# Tuning an antibody against a Bacillales XRE family regulator

Let us begin with the surface that the binder covered. It belongs to an XRE family transcriptional regulator from Bacillales, and it is built from helices and short loops, with hydrophobic side chains scattered among charged ones. Every structure and binding outcome here was computed, and nothing was measured.

The target, possibly one domain of the protein: MPINGYPKFKSYLVEFGIRQEEVAEILGMSREKLNTILNGRRNADFSMSEIIVLADRFKWSPEDVDRIFFTQNVANMQR

The starting antibody Fv: VH: EVKLEESGGGLVQPGGSMKLSCVASGFNSLPYIMNWVRQSPEKGLDWVAEIKKTLDGIVTHYAESVKGRFTISRDDSKNSVYLQMNNLRPEDTGIYYCTPNIFDKNYWGQGTLVTVSA VL: DVVMTQTPLSLPVSLGDQASISCRSSQSLLTVFGIIRLHWFLQKPGQSPKLLIYKASNRASGVPERFSGSGSGTDFTLKISRVEAEDLGVYFCSQDYQTPYTFGGGTKLEIK

Computed backbone of the complex, before any changes:
Amino acid sequence: MPINGYPKFKSYLVEFGIRQEEVAEILGMSREKLNTILNGRRNADFSMSEIIVLADRFKWSPEDVDRIFFTQNVANMQR
Amino acid sequence: EVKLEESGGGLVQPGGSMKLSCVASGFNSLPYIMNWVRQSPEKGLDWVAEIKKTLDGIVTHYAESVKGRFTISRDDSKNSVYLQMNNLRPEDTGIYYCTPNIFDKNYWGQGTLVTVSA
Amino acid sequence: DVVMTQTPLSLPVSLGDQASISCRSSQSLLTVFGIIRLHWFLQKPGQSPKLLIYKASNRASGVPERFSGSGSGTDFTLKISRVEAEDLGVYFCSQDYQTPYTFGGGTKLEIK
């Protein structure tokens, strides 16, 4: 369970101009639910099926998936 | 609704140069992975190049037949993809398409014809 | 490189017939995420290719139900249950599993 949500994914979205609304549409969920997941609120998380849909849509490598969803965010730990 | 429009093709002599453009409209943003694919009677459909936005920046890949001669680039502020083609050969002749690696619907445009002939 | 082999090269049919087109890849197109990176396109005379089937078995938007795709691993099939005049043209399979991305040589569906 990610403690601080998904900061690498959020950074990717910002850097490449991808709106959270677009991600919510891809996943078939509300913008509000997506925001809760991305910020790590209420123990909300992506399901494995949702991660696979995202990985397919963005054509992520297994390393990308690991860095986004399973590796602690190094940026949040730096001063 | 969504459209990819290729342009910049034409007649060029062997050894010449040409720059193709692809403008995406109806997208909120240019797809993260864009490709050039060409088609000729002799070779059929033939992938040329890929430009991909990754966690570590922009990555490009090229077919072996065009490495060192062609350069793919993108300008996200203009929703555009480009293919700079140098030292053109007759075997580069074909219709050039730009396409994403997204398959929720059809994204093929009309293409732009490149003819390399003396 | 992943080699894509299509058969037959030409498939003459009568309208209303079932048609079946084969595509074989030189290696598996199944990703570690369980996604098959095999797609089918139709190119009608004088037109650009158009997406027909993606990820082996999914029909693209607006594609009639008479088109179906199947297969896994290295062997893939496109079927047309009842051929109509608008289905005539050249069918291509493709892979975007790994670069260089590659295409089959095409299958021309034509009237007997």

Residues are numbered sequentially along each chain, not by an antibody convention. A script chose the mutations, and each candidate was compared with the parent, the best design up to that point.

## 1. Heavy-chain E50D/L55F

This candidate shortened an acid and enlarged a leucine, both in CDR-H2. The starting design had no reliable pose, so neither old residue had a known partner. Predicted binding was reduced. The pose stayed uncertain, leaving no contacts to explain why.

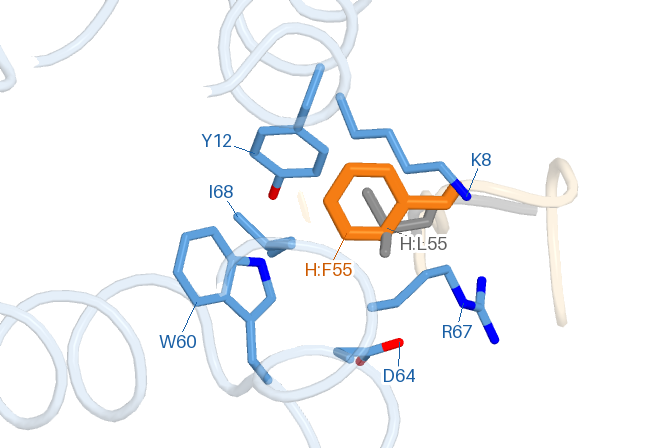
Heavy-chain L55F near target Tyr12, Asp64 and Arg67, with the old side chain gray, the new one orange and target residues blue. In every panel, a dashed line is a polar contact in that particular model; the text goes by what most predictions agree on, which may be fewer bonds.

## 2. Heavy-chain T54Y

Next, a threonine in the same loop, again without an assignable partner, became tyrosine. The candidate came out ahead in the prediction and became the parent. A credible pose emerged, with Tyr54 lying against target Trp60 and hydrogen-bonding to target Asp64. Offering both a ring and a hydroxyl may have helped it settle there.

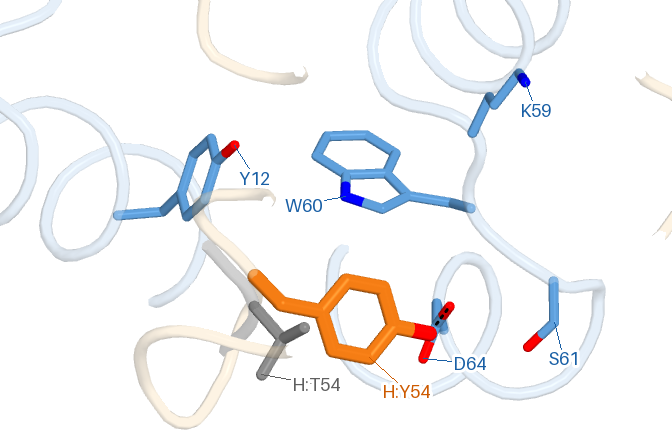
Heavy-chain T54Y with target Tyr12, Trp60 and Asp64.

## 3. Heavy-chain L30I and light-chain T31D

Neither heavy-chain Leu30 nor light-chain Thr31, each in the first CDR of its chain, touched the target consistently. The calculation strongly disfavored the pair, and the pose became unreliable. Lost direct contacts cannot account for that, though altered loop shape might.

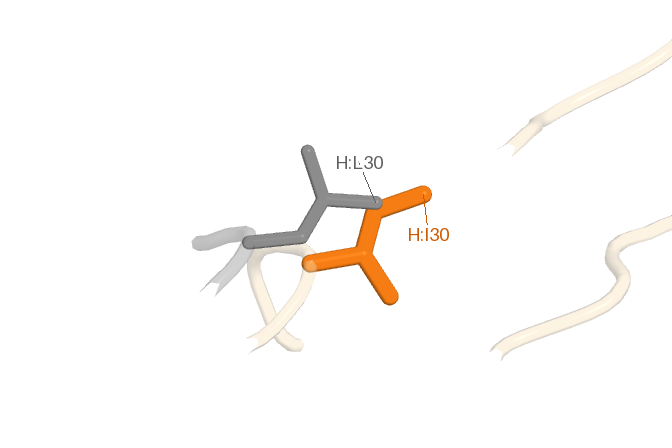
Heavy-chain L30I, with no target residue near enough to be shown.

## 4. Heavy-chain D56L

Asp56 in CDR-H2 formed a salt bridge with target Arg67. With leucine there, predicted binding was weaker, and the model could no longer place the antibody with confidence. Leucine cannot pair with a positive charge, so the bridge probably helped anchor this loop.

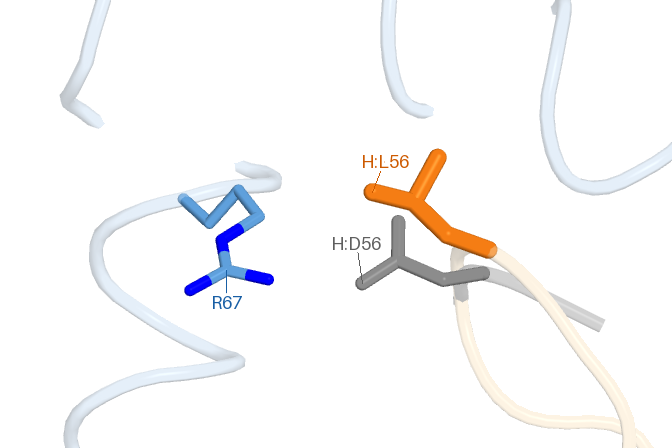
Heavy-chain D56L beside target Arg67.

## 5. Heavy-chain K53L/I58V

In CDR-H2, Lys53 hydrogen-bonded through its backbone to target Tyr12, and both lay against target Phe16 and bonded to its backbone. Ile58 only grazed Phe16. Predicted binding was essentially unchanged, and the parent stayed.

Leu53 kept the Tyr12 bond and the packing but lost the bond to Phe16, while Val58 rested against that ring. Elsewhere, target Lys59 gained packing but lost its salt bridge to light-chain Asp96. Gains and losses may have cancelled.

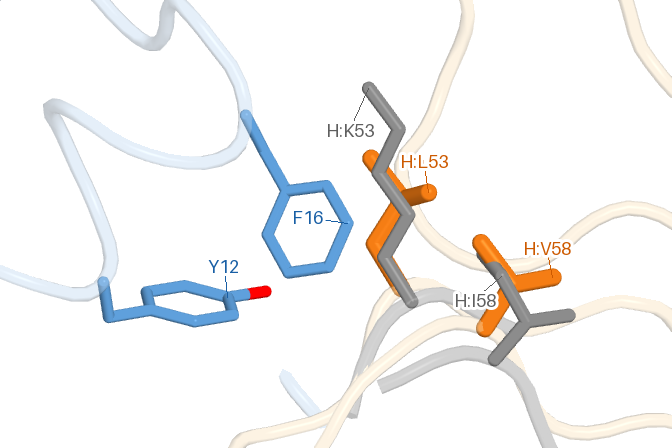
Heavy-chain K53L/I58V with target Tyr12 and Phe16.

## 6. Heavy-chain G57D and light-chain F33Y

Heavy-chain Gly57 brushed target Phe16, while light-chain Phe33 in CDR-L1 sat against target Ile52, Ala55, Ser61, Pro62 and Val65. This candidate fell far behind in the prediction and had no dependable pose. A hydroxyl may have suited that largely nonpolar patch poorly, or replacing glycine may have strained CDR-H2. We cannot separate the two.

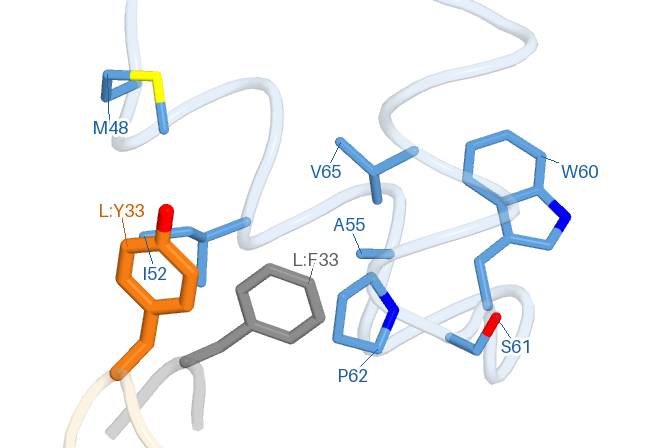
Light-chain F33Y, overlaid on the earlier design's pose, among target Ile52, Ala55, Pro62 and Val65.

## 7. Light-chain I35V

Ile35, also in CDR-L1, leaned on target Ile52 and Asp56. Trimming it to valine was predicted to be deleterious, and the pose lost its definition. The missing methyl group probably supplied the reach needed to meet that helix.

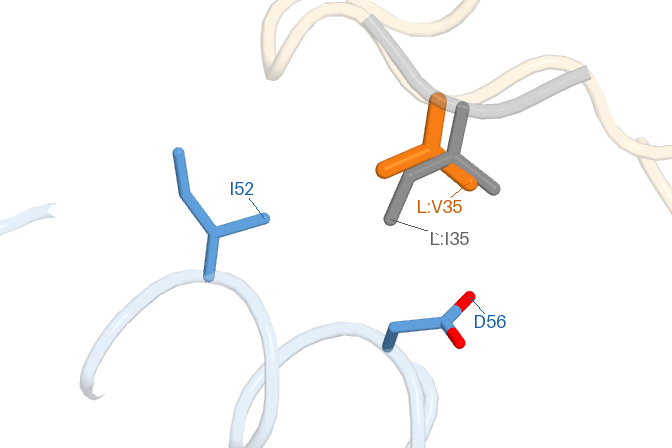
Light-chain I35V facing target Ile52 and Asp56.

## 8. Heavy-chain S29I and light-chain F33W

Heavy-chain Ser29 in CDR-H1 made glancing contact with target Glu22, and light-chain Phe33 covered the patch around target Ala55 and Pro62. Predicted binding was greatly improved, and both mutations were carried forward.

Light-chain Trp33 packed against target Ile52, Ala55, Pro62 and Val65, and added a hydrogen bond to the backbone of target Trp60. An indole suits such a site, being a broad nonpolar ring with its own donor. Heavy-chain Ile29 had no lasting contact, but its neighbors gained some: Asn28 bonded to the backbone of target Gly17, and Leu30 and Pro31 met target Phe16. Meanwhile, heavy-chain Tyr54 left target Trp60. Either mutation, or both, could have driven the gain.

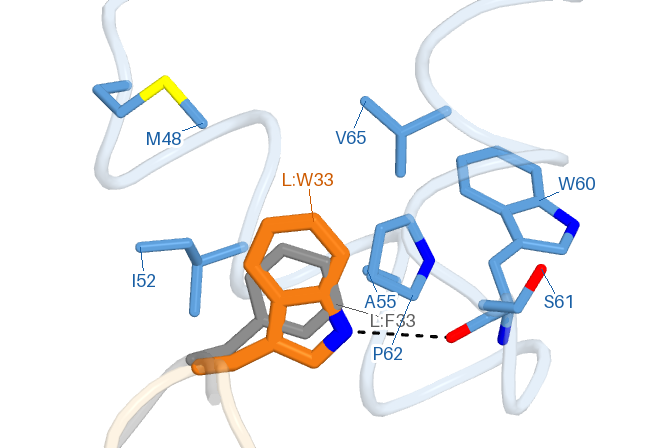
Light-chain F33W with target Ile52, Ala55, Trp60, Pro62 and Val65.

## 9. Heavy-chain L30I/Y32G

In CDR-H1, Leu30 now rested on target Phe16. Tyr32 hydrogen-bonded to target Glu22 and Arg57 and lay against Arg57 and Phe58. The candidate came out behind in the prediction.

Gly32 had no consistent partner, and Ile30 only skimmed target Phe16, Gly17 and Ile18. Heavy-chain Pro31 and Ile102 also lost packing. New contacts from heavy-chain Asn28 and Tyr54 apparently did not compensate. Removing the tyrosine is a plausible cause, though it was not tested alone.

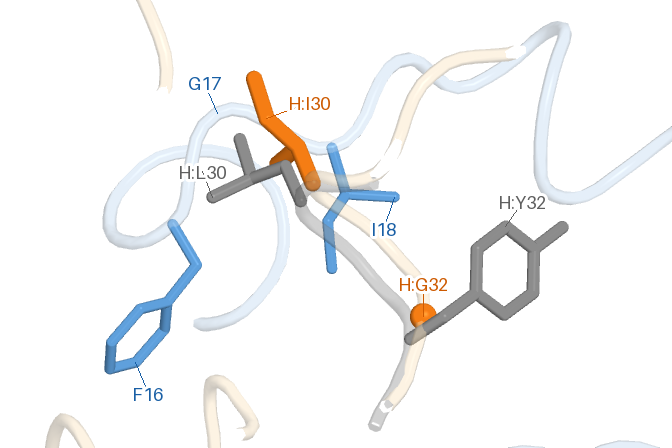
Heavy-chain L30I/Y32G near target Phe16, Gly17 and Ile18, with the old binder overlaid on the new pose.

## 10. Heavy-chain L30F and light-chain I35V

Here heavy-chain Leu30, against target Phe16, grew larger, while light-chain Ile35, against target Ile52 and Asp56, shrank. Predicted binding was much weaker. Phe30 reached target Glu15 as well as Phe16, but Val35 retained only Asp56. Valine had already been disfavored alone, so it probably contributed, and the effect of the phenylalanine remains unclear.

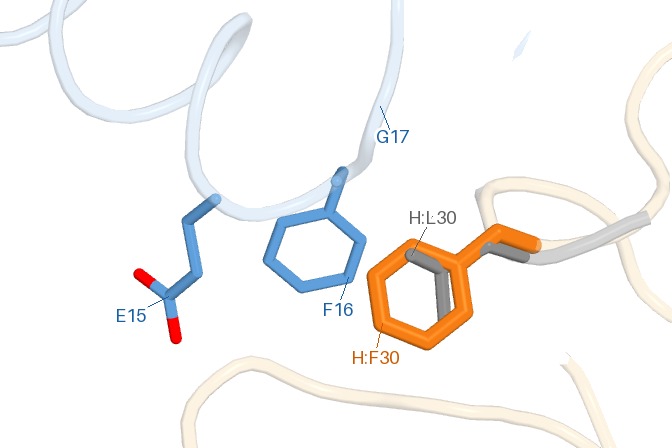
Heavy-chain L30F beside target Glu15, Phe16 and Gly17.

## 11. Heavy-chain I102V

Ile102 in CDR-H3 packed against target Arg57. The calculation disfavored valine in its place. The shorter side chain scarcely reached the arginine, which suggests that nonpolar contact matters even against a charged residue.

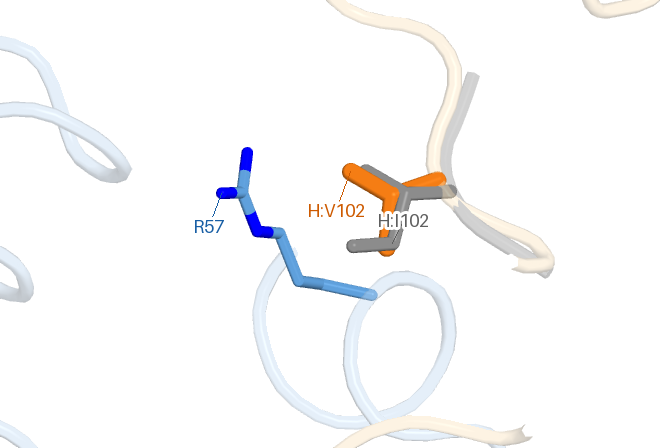
Heavy-chain I102V next to target Arg57.

## 12. Light-chain K55Y/D96S

Lys55 in CDR-L2 lay along target Asp56 and formed a salt bridge with it. Asp96 in CDR-L3 hydrogen-bonded through its backbone to target Lys59. Replacing both was predicted to be strongly deleterious.

Tyr55 offered Asp56 only a hydrogen bond, and Ser96 made just fleeting contact with Lys59. Each mutation removed a charge opposite to its partner's, a likely reason for the loss, although their shares are unknown.

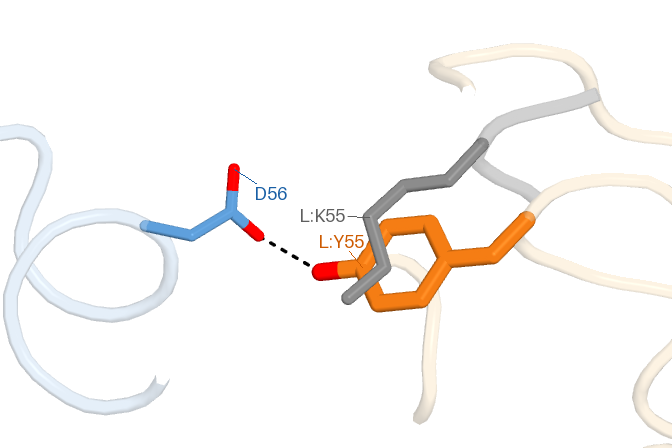
Light-chain K55Y opposite target Asp56.

## 13. Heavy-chain N28S/L55Y

Asn28 in CDR-H1 bonded to the backbone of target Gly17, and Leu55 in CDR-H2 nestled against target Tyr12, Phe16 and Arg67. Predicted binding was sharply reduced.

Ser28 lost the bond, perhaps because it was too short. Tyr55 kept Tyr12 and Arg67 but traded Phe16 for target Ile68. Both aromatic substitutions at position 55 were thus in disfavored candidates, though neither was tried alone.

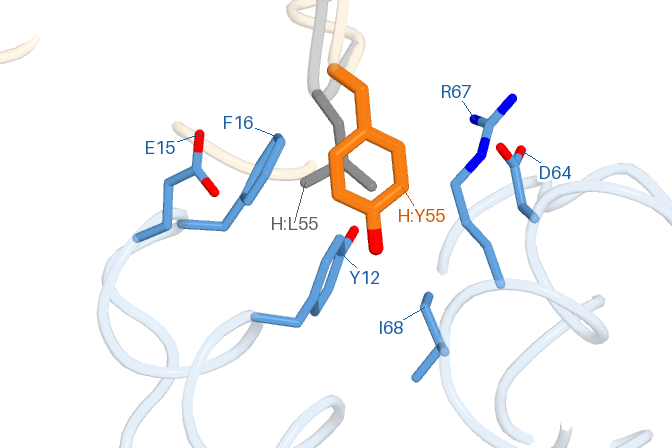
Heavy-chain L55Y among target Tyr12, Phe16, Arg67 and Ile68.

## 14. Heavy-chain Y54T and light-chain T31D

By this stage, heavy-chain Tyr54 only brushed target Phe16, and light-chain Thr31 still had no regular partner. Predicted binding was stronger, and this candidate became the parent.

Thr54 likewise just grazed Phe16, and Asp31 made no stable contact. Elsewhere, heavy-chain Lys53 gained packing with target Glu15 and heavy-chain Leu55 with target Asp64, while light-chain Ile35 lost target Ile52. The mutated residues' own contacts do not explain the gain. Notice the role of context: the tyrosine that had helped earlier was now dispensable, and T31D had previously been part of a disfavored pair.

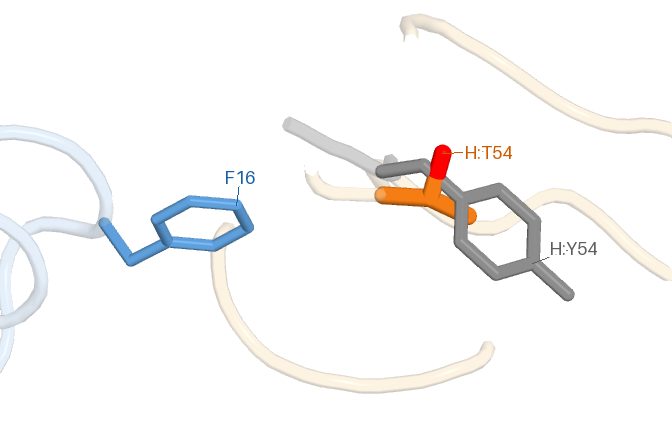
Heavy-chain Y54T near target Phe16.

## 15. Light-chain W33E

Trp33 covered target Ile52, Ala55, Pro62 and Val65 and bonded to the backbone of target Trp60. With glutamate there, the candidate finished far behind in the prediction.

Glu33 made only marginal contact with target Ala55, Asp56 and Trp60, and neighboring light-chain Val32 lost target Pro62. A smaller, charged side chain presumably could not cover this nonpolar patch, and may have been repelled by Asp56.

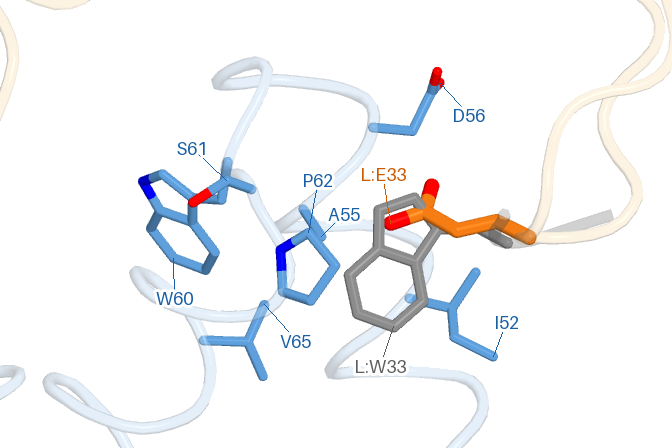
Light-chain W33E with target Ile52, Ala55, Asp56, Trp60, Pro62 and Val65.

## 16. Heavy-chain N28L

Asn28 still held its hydrogen bond to the backbone of target Gly17. Leucine reduced predicted binding and hardly met Gly17 at all. It is similar in size to asparagine but has no amide, so the lost bond is the likely explanation.

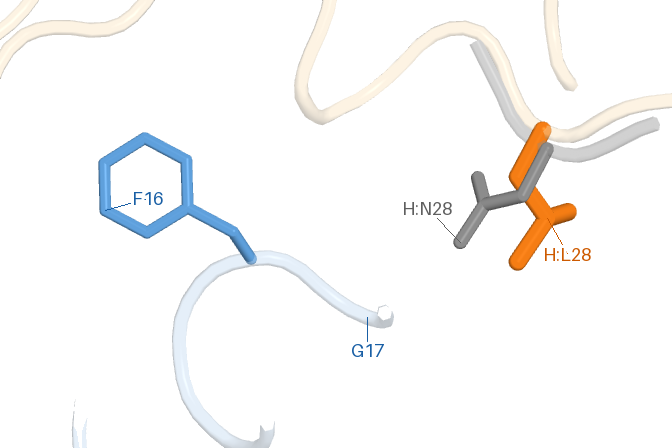
Heavy-chain N28L near target Phe16 and Gly17.

## What this target wants from a binder

The best design overall was candidate 14, with a confidently modelled interface and much stronger predicted binding than the start. It carried heavy-chain S29I and light-chain T31D/F33W, with heavy-chain position 54 back at threonine.

Its sequence: VH: EVKLEESGGGLVQPGGSMKLSCVASGFNILPYIMNWVRQSPEKGLDWVAEIKKTLDGIVTHYAESVKGRFTISRDDSKNSVYLQMNNLRPEDTGIYYCTPNIFDKNYWGQGTLVTVSA VL: DVVMTQTPLSLPVSLGDQASISCRSSQSLLDVWGIIRLHWFLQKPGQSPKLLIYKASNRASGVPERFSGSGSGTDFTLKISRVEAEDLGVYFCSQDYQTPYTFGGGTKLEIK

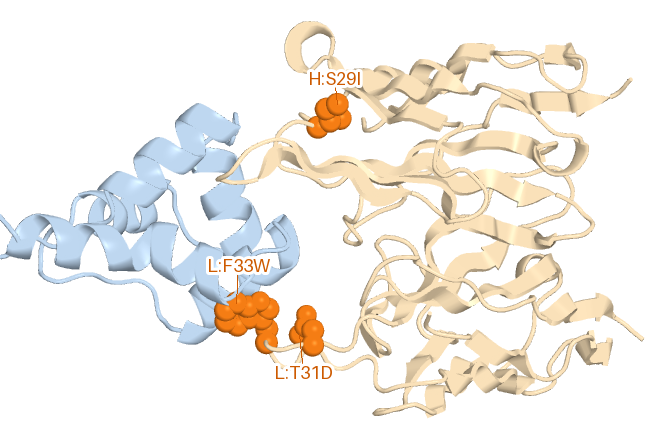
The final complex, with the target pale blue, the binder pale orange and side chains that differ from the start as orange spheres.

So what did the predictions favor? First, a large aromatic at light-chain position 33, with tryptophan covering target Ile52, Ala55, Pro62 and Val65 and bonding to the Trp60 backbone. Second, isoleucine's full reach at light-chain 35 and heavy-chain 102, against target Asp56 and Arg57 respectively. Third, suitable polar partners: an amide at heavy-chain 28 for the target's Gly17 backbone, and an acid at heavy-chain 56 for target Arg67.

Other preferences rest only on paired mutations and are less certain. They were light-chain Lys55 and Asp96 opposite target Asp56 and Lys59, heavy-chain Tyr32 by target Glu22, Arg57 and Phe58, and leucines at heavy-chain 30 and 55 against target Phe16 and Tyr12 respectively.

The predictions argued against putting an acid on the nonpolar patch, shortening those isoleucines, or replacing those polar partners with leucine. Whether any of these designs really binds remains a question for experiment.